Side-chain replacements in a nanobody against an mRNA interferase

The site on this mRNA interferase posed a mixed chemical problem. It combined positively charged arginines, hydroxyl-bearing threonines and nonpolar side chains, spread over strands and loops. A binder covering such a surface has to find partners for the charged and polar groups it takes out of water, while also fitting the shape of the greasy parts.

Target sequence: MPEYKRGDVWLANLNPVTGSEQGRTRPVIIIQNEIANEYSPVVIIAAMTTTVGSQKYPTEVHVSAPEGGLRRDSVILLNQIRTIDKKRLIERWGRLSPKTMKKLDEALKISLGLVPL

Starting nanobody sequence: QVQLVESGGGLVQAGGSLRLSCAASRSIIPRVDVGWYRQAPGKQRELVADIDTDGSTVYADSVKGRFTIARDNAKNTAYLQMNSLKPEDTAVYYCNAIRLDSSDGPLWGQGTQVTVSS

The two are predicted to dock like this:
Amino acid sequence: MPEYKRGDVWLANLNPVTGSEQGRTRPVIIIQNEIANEYSPVVIIAAMTTTVGSQKYPTEVHVSAPEGGLRRDSVILLNQIRTIDKKRLIERWGRLSPKTMKKLDEALKISLGLVPL
Amino acid sequence: QVQLVESGGGLVQAGGSLRLSCAASRSIIPRVDVGWYRQAPGKQRELVADIDTDGSTVYADSVKGRFTIARDNAKNTAYLQMNSLKPEDTAVYYCNAIRLDSSDGPLWGQGTQVTVSS
């Protein structure tokens, strides 16, 4: 049985629901709690991009390859979270370090308005 | 159906070198990112090296300075040059090809054994 853990980096198929064309296969990070990871048919993930802008935003976390099995330097976008079916997860690439997960947790709290800027 | 075939594995003494090849059955190498992974018994599979279509490379810290990934688009082949081999490098090595901008999933080879004796 595959195990889904918070902080895991997975390659996922993120096809649009209707009519949209995008890069369809990309790495994502599981941000869902471990009880839901075990029992739910869905997972909550954050999107990642290799496009690096010149400005840093408090909802973004930079990760250098090869951390987490990433093949390129990436930015985790905590303002772009989704709930997806576990079937969309293709293969596990690795897991982010505890240090990166601390930064991710802060960015997520900011994104969701749980802490002041 | 596209197949990836690894070759060049074998038994080598510590400090030695091996060159792994990953050949594709169709002309896909110029259009994909190519990765080398390894898996030792009882361990998780790990990324060793990656080369994208633009020639940019990524290496695991444990192999930096010792391993070099390259592609030869004309021969439809990717290579992993492994120098200064250590017993810790003993693993099955897998080639992987992927286009991150497509709906296709990754393509895996069947693997080649590398054994480094002390």

Residues are numbered sequentially along each chain, rather than by an antibody convention. Every structure and every effect on binding described here was computed, not measured.

In the starting model, the nanobody's D33 (CDR1) and D52 (CDR2) formed salt bridges with target R72. Target R71 was met by D50 of CDR2, N96 of CDR3 and framework L47, while the nanobody's V58 rested on target A65 and P66. From CDR3, I98 and P106 packed against target L11, and the backbone of S102 hydrogen-bonded to target T25. Framework residues Q44 and W108 reached target R92 and E91, respectively. Each variant below carried one replacement and was compared with the current lead, the best design up to that point.

1. For D101E, in CDR3, the predicted binding verdict was favorable. The aspartate had only grazed target G23 and R24. The glutamate, longer by one methylene, packed against target R26, formed a salt bridge with it, and hydrogen-bonded to target T49 and T50, including the T50 backbone. Its own backbone bonded to target R24 and T25. Elsewhere, the nanobody's L100 settled on target W93, and S102 lost a backbone hydrogen bond to target T25. Since the charge was unchanged, the likely benefit was reach, which placed the carboxylate among several suitable partners. This variant became the current lead.

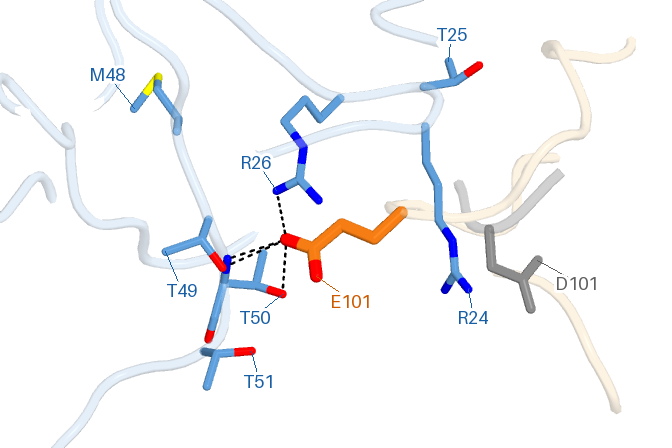
D101E near target R24, T25, R26, T49 and T50, with the old side chain in gray, the new one in orange and target residues in blue. These views use one predicted model apiece and draw its polar contacts as dashes; the text goes by what most predictions agree on, which may be fewer bonds.

2. On this prediction, S102M in CDR3 would make binding weaker. The serine had shared a backbone-to-backbone hydrogen bond with target T25, and the methionine kept it and added another from its backbone to the same residue. Next door, however, the nanobody's E101 lost its hydrogen bonds to target T49 and T50. The larger side chain may have shifted the loop enough to pull that carboxylate out of position. Serine was kept.

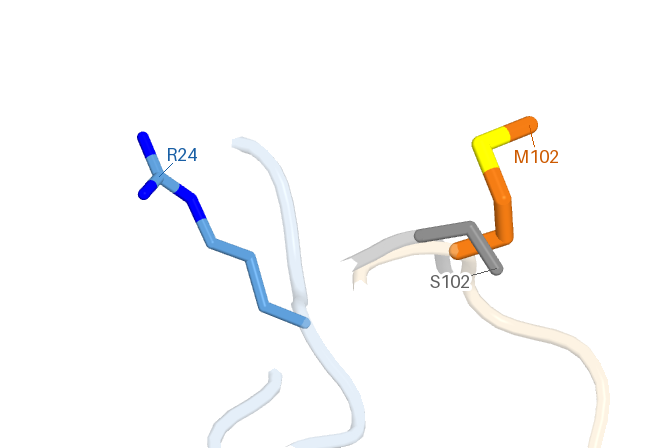
S102M beside target R24.

3. Here D52G, in CDR2, raised predicted binding. The aspartate had packed against target R72 and formed a salt bridge with it, whereas the glycine hardly touched it. The only new contact was a hydrogen bond from the backbone of the nanobody's S102 to target T25, so the contacts did not readily explain the gain. Possibly the side chain had crowded R72, or its salt bridge had not repaid the cost of stripping water from a carboxylate. The current lead now carried D101E and D52G.

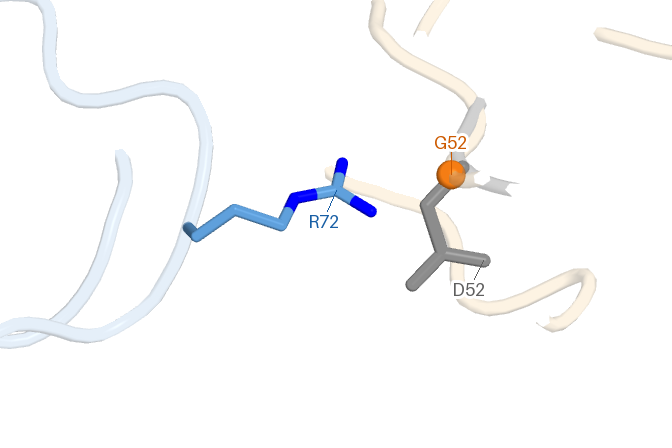
D52G beside target R72.

4. With G52Y, predicted affinity for the target worsened greatly. The glycine had made only glancing contact with target R72, and with tyrosine the complex could not be modelled with confidence, leaving no new contacts to interpret. Taken with the result for aspartate, this suggested that there was little room for a side chain at this CDR2 position. Glycine stayed.

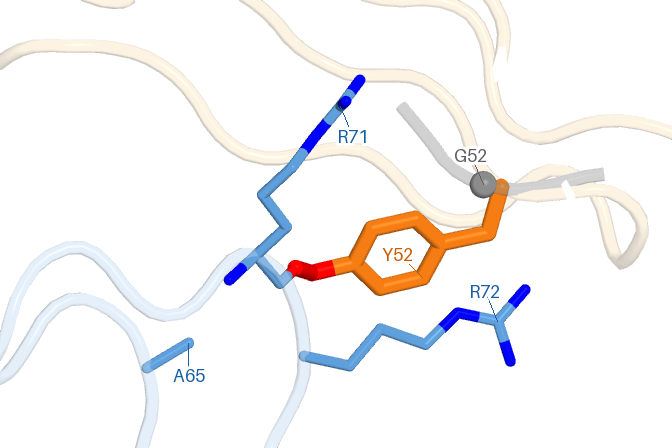
G52Y near target A65, R71 and R72.

5. Had S102N been adopted, the target would be expected to be held much more weakly. The serine had bonded to target T25 through its backbone, which asparagine could in principle also do, yet the variant gave no dependable binding pose. Polar asparagine and nonpolar methionine had both fallen short of serine, hinting that size or loop shape mattered more here than polarity. The current lead was unchanged.

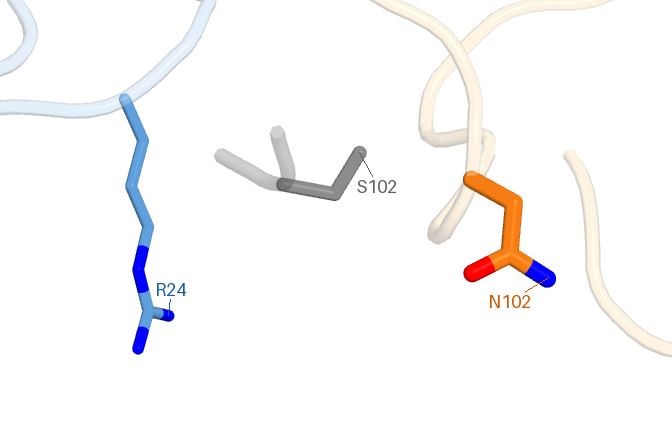
S102N beside target R24, with the variant laid onto the earlier design's pose.

6. The E101D replacement sharply reduced predicted affinity. Returning to aspartate preserved only the backbone hydrogen bond to target R24. The salt bridge and packing with target R26 disappeared, as did the bonds to target T25, T49 and T50. This reversal repeated the lesson of the first variant, now with G52 present: a negative charge apparently helped only on a side chain long enough to deliver it. Glutamate was retained.

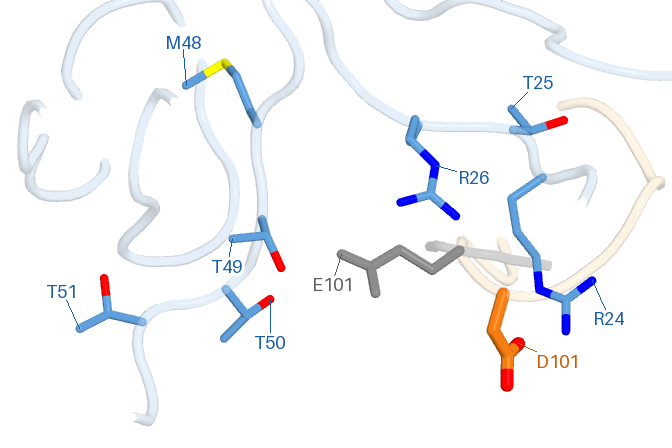
E101D near target R24, T25, R26, T49 and T50.

7. For L100F, in CDR3, the computed verdict was strongly unfavorable. The leucine had packed on target W93, but the phenylalanine lay against target T25 and formed a backbone-to-backbone hydrogen bond with it. The nanobody's E101 lost its own backbone bond to that threonine and its packing on target R26. Its V58 also left target P66, although P106 gained contact with target E91. The rigid ring seemed to fit this spot less well than leucine, displacing useful neighboring contacts. The replacement was dropped.

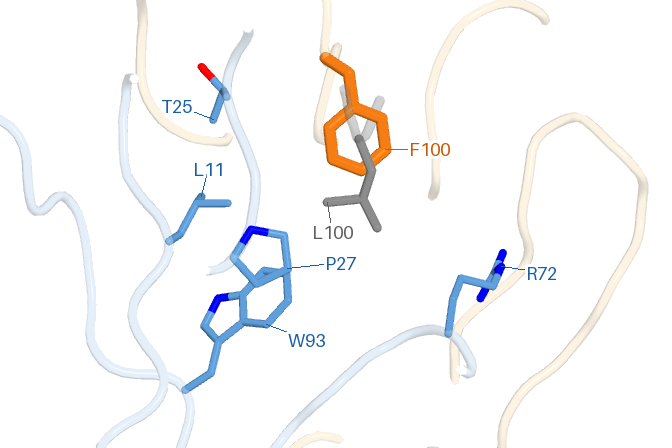
L100F near target L11, T25, P27, R72 and W93.

8. According to the prediction, E101Y would weaken binding. The tyrosine still packed on target R26 and kept the backbone-to-backbone bond with target T25, and the nanobody's P106 gained packing on target E91. Gone were the salt bridge to R26 and the hydrogen bonds to target R24, T49 and T50. An aromatic ring can lie against an arginine, but this one apparently could not stand in for a carboxylate that served several polar partners at once. The current lead kept its glutamate.

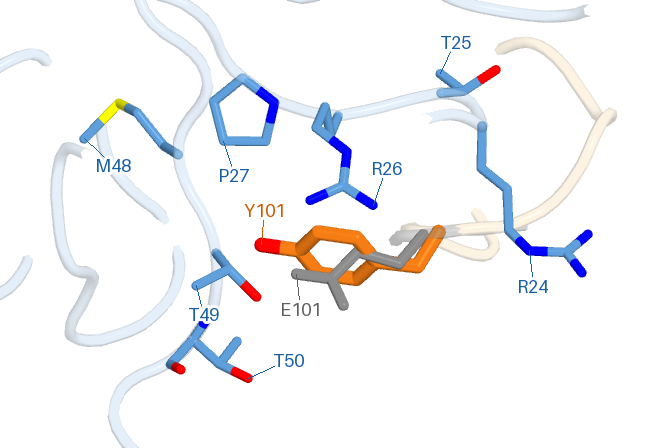
E101Y near target R24, T25, R26, T49 and T50.

9. In CDR1, D33W lowered predicted binding by a wide margin. In the model of the current lead, the aspartate only brushed target R71 and R72. The tryptophan packed on both and on target T50, while the nanobody's V58 gained contact with both arginines and the backbone of S56 bonded to R72. In exchange, V58 lost target P66, L100 lost target W93, and E101 no longer packed on target R26. The bulky indole probably rearranged the interface, and it also removed a negative charge beside the arginines. Aspartate remained.

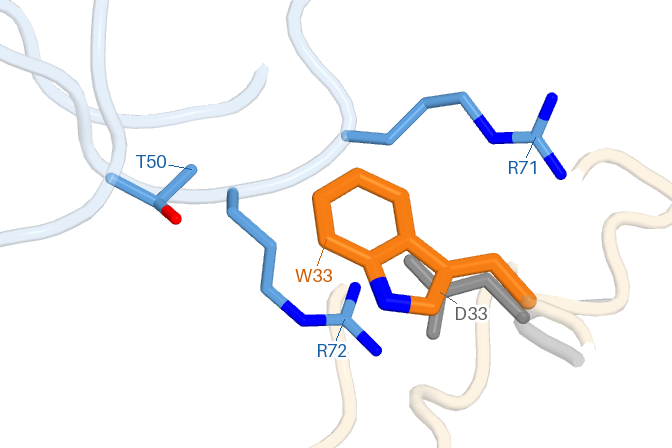
D33W near target T50, R71 and R72.

10. With V58T, in CDR2, computed affinity declined. The threonine packed on target A65 and P66 as the valine had, and added a hydrogen bond to the backbone of target R71. These side chains are nearly the same shape, with a hydroxyl in place of a methyl. A plausible reading was that the new bond did not pay for setting a polar group against a small nonpolar patch. Valine was kept.

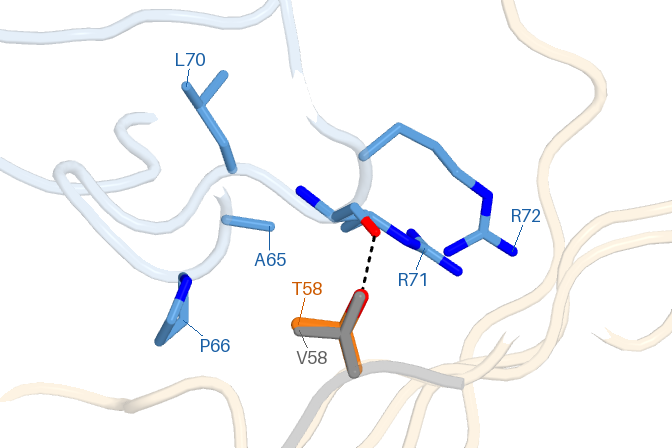
V58T near target A65, P66 and R71.

11. Had D104T been adopted in CDR3, the target would be held about equally tightly, according to the prediction. The aspartate had scarcely touched target T25, and the threonine bonded to it through the backbone. Because that bond did not use the new side chain, neither the charge nor the hydroxyl appeared to matter much here. With no clear advantage, the replacement was not carried forward.

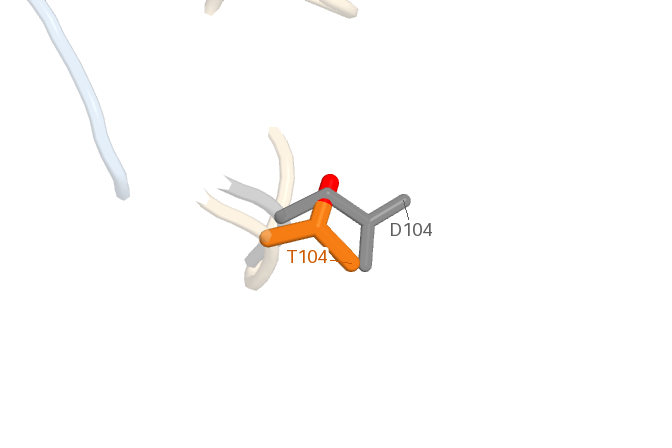
D104T, with no target residue close enough to be drawn.

12. The I98L replacement, in CDR3, enhanced predicted affinity. The isoleucine had packed on target L11 alone, whereas the leucine also reached target R71 and W93. The nanobody's L100 gave up its contact with W93, and the backbone of S56 gained a hydrogen bond to target R72. Leucine has the same atoms as isoleucine but branches one carbon farther from the backbone, which probably let it fill the space among these target side chains better. I98L joined D101E and D52G in the current lead.

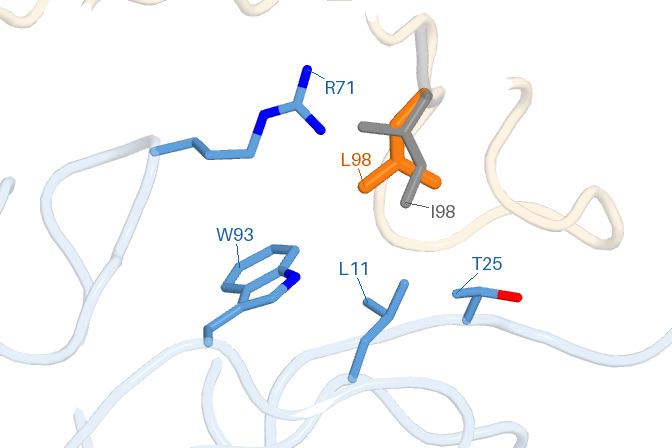
I98L near target L11, R71 and W93.

13. For E101L, the predicted verdict was heavily unfavorable. The glutamate had paired with target R26 and hydrogen-bonded to target T49 and the backbone of T50. With leucine, no reliable arrangement of the complex emerged. A purely hydrocarbon side chain can make none of those polar interactions, which fitted the view from aspartate and tyrosine that this position needed both reach and charge. Glutamate stayed.

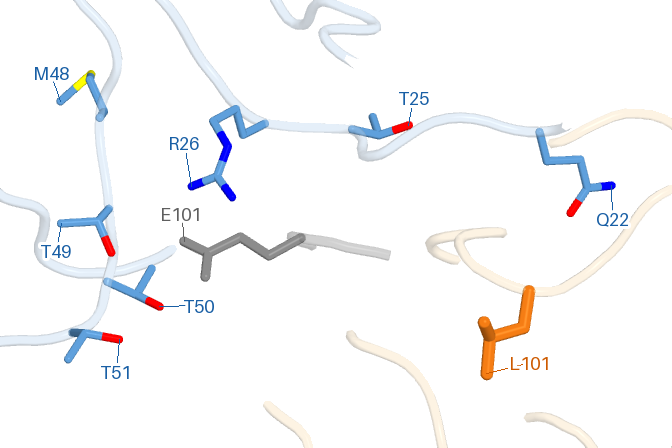
E101L near target T25, R26, T49 and T50, with the variant laid onto the earlier design's pose.

14. By this prediction, D54R in CDR2 would leave binding essentially no different. Neither the aspartate nor the arginine made a persistent contact with the target. Even a reversal of charge was tolerated, presumably because this side chain lay outside the interface. The current lead kept D54.

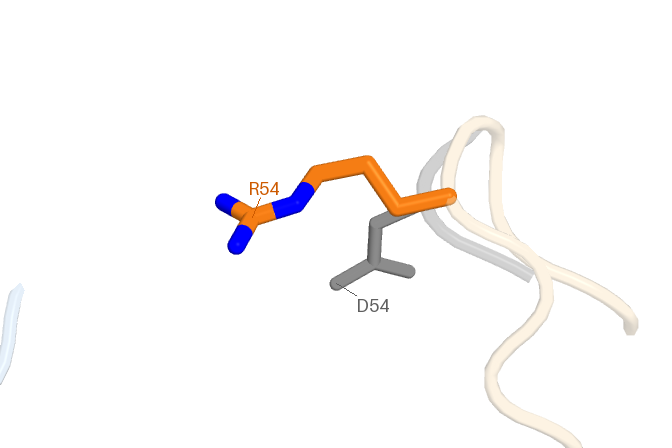
D54R, with no target residue near enough to be shown.

15. Here D33R lowered predicted binding severely. In the current lead, the aspartate now formed a salt bridge with target R72 and a hydrogen bond from its backbone to target R71. The arginine variant could not be placed on the target with confidence. In contrast to position 54, this charge reversal fell right beside two target arginines, so repulsion and added bulk were both likely causes. It was not adopted.

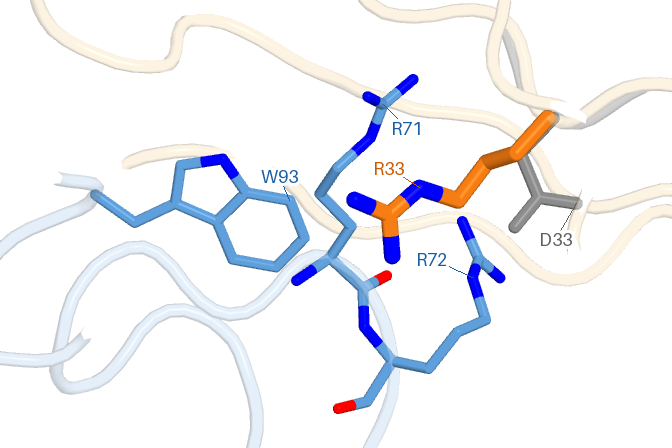
D33R near target R71, R72 and W93, with the variant laid onto the earlier design's pose.

16. With L98M, modelled affinity fell steeply. The methionine packed on the same target residues as the leucine: L11, R71 and W93. The visible losses lay elsewhere, in the hydrogen bonds from the nanobody's S56 to target R72 and from the backbone of D104 to target T25. These only partly explained so large a drop, though a flexible, unbranched chain may have filled the space less snugly. Together with isoleucine, this result suggested that shape counted as well as hydrophobicity. Leucine was retained.

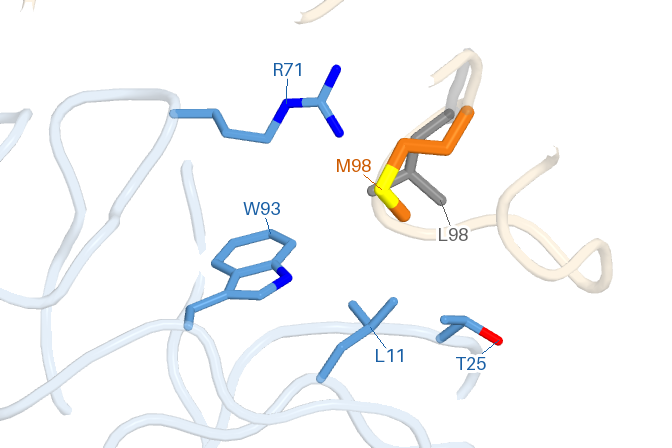
L98M near target L11, R71 and W93.

17. Had D33Y been adopted, the predicted hold on the target would be far weaker. The tyrosine packed on target R72 but lost the aspartate's salt bridge to it and the backbone bond to target R71. The nanobody's V58 shifted from target P66 to R72, and P106 gained target E91, while E101 lost its backbone bond to target T25 and its packing on R26. Like tryptophan and arginine, tyrosine was larger than aspartate and lacked its negative charge, so these variants could not separate the two effects. D33 stayed.

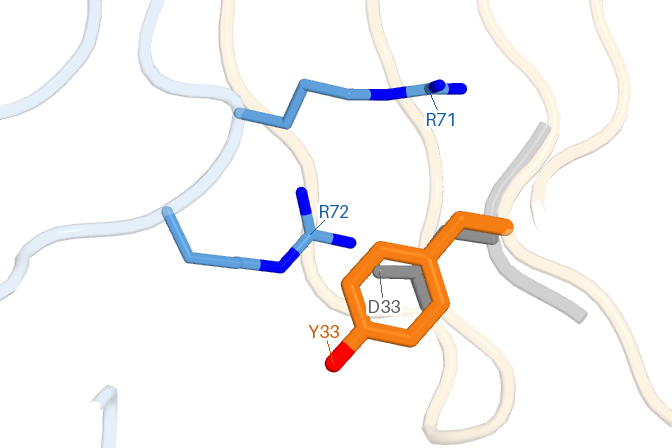
D33Y near target R71 and R72.

18. The L100F replacement, this time alongside L98, markedly reduced predicted affinity. In the current lead, the leucine packed on target R72. The phenylalanine packed on target W93 instead, and the nanobody's S56 lost its backbone hydrogen bond to R72. The ring had thus found different partners in the two backgrounds and fared poorly in both, suggesting that the smaller, more adaptable leucine suited this part of CDR3. Leucine remained.

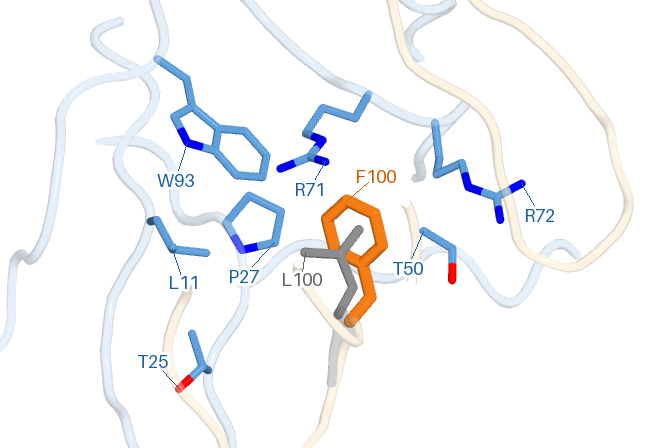
L100F near target L11, T25, R71, R72 and W93.

19. For S102H, the computed binding verdict was very unfavorable. The histidine lost the serine's backbone-to-backbone bond with target T25 and only grazed target R24. The nanobody's E101 also lost its packing on target R26 and its hydrogen bonds to target T49 and the T50 backbone. As with methionine, a larger residue at this position appeared to dislodge the neighboring glutamate. The current lead stood.

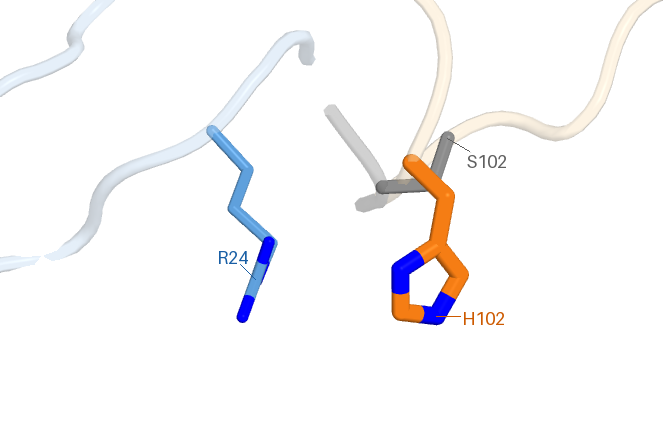
S102H beside target R24.

The best design overall was the twelfth variant, carrying D101E, D52G and I98L. It was predicted to bind far better than the starting nanobody, and its interface was modelled with confidence.

Final nanobody sequence: QVQLVESGGGLVQAGGSLRLSCAASRSIIPRVDVGWYRQAPGKQRELVADIGTDGSTVYADSVKGRFTIARDNAKNTAYLQMNSLKPEDTAVYYCNALRLESSDGPLWGQGTQVTVSS

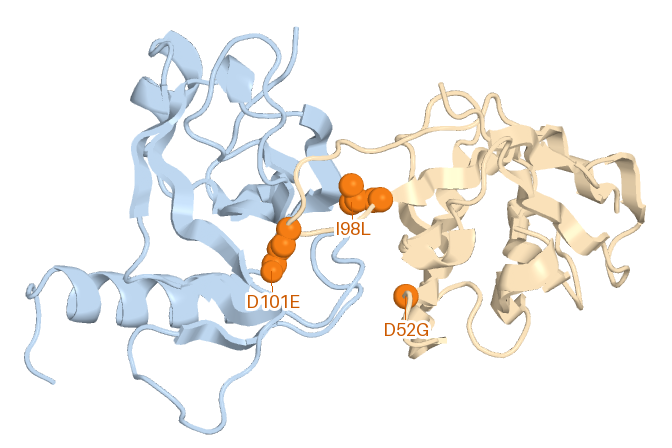
The whole final complex, with the target in pale blue, the nanobody in pale orange and the side chains that differ from the start as orange spheres.

For this target, the predictions favored two well-fitted polar regions and a closely shaped nonpolar contact. At target R26, T49 and T50, they favored glutamate at nanobody position 101, long enough to reach and charged to pair. A small serine at 102 appeared to support it while the loop's backbone bonded to target T25. At target R71 and R72, they favored aspartate at nanobody position 33 and glycine at 52, with D50, S56 and N96 supplying further polar contacts. Among nonpolar side chains, they preferred leucine at 98 against target L11, R71 and W93, leucine at 100, and valine at 58 against target A65 and P66. The nanobody's Q44, L47, P106 and W108 completed the modelled interface, though these, like D50, S56 and N96, were never varied. Positions 54 and 104 each tolerated the replacement tried.

The predictions argued against aromatic rings at nanobody positions 33, 52 and 100, a positive charge at 33, a hydroxyl at 58, methionine at 98, anything larger than serine among the residues tried at 102, and a shorter or uncharged side chain at 101. An added contact was often outweighed by what it appeared to disturb, so the favored side chains were those that fitted their own place and left the neighboring polar interactions intact.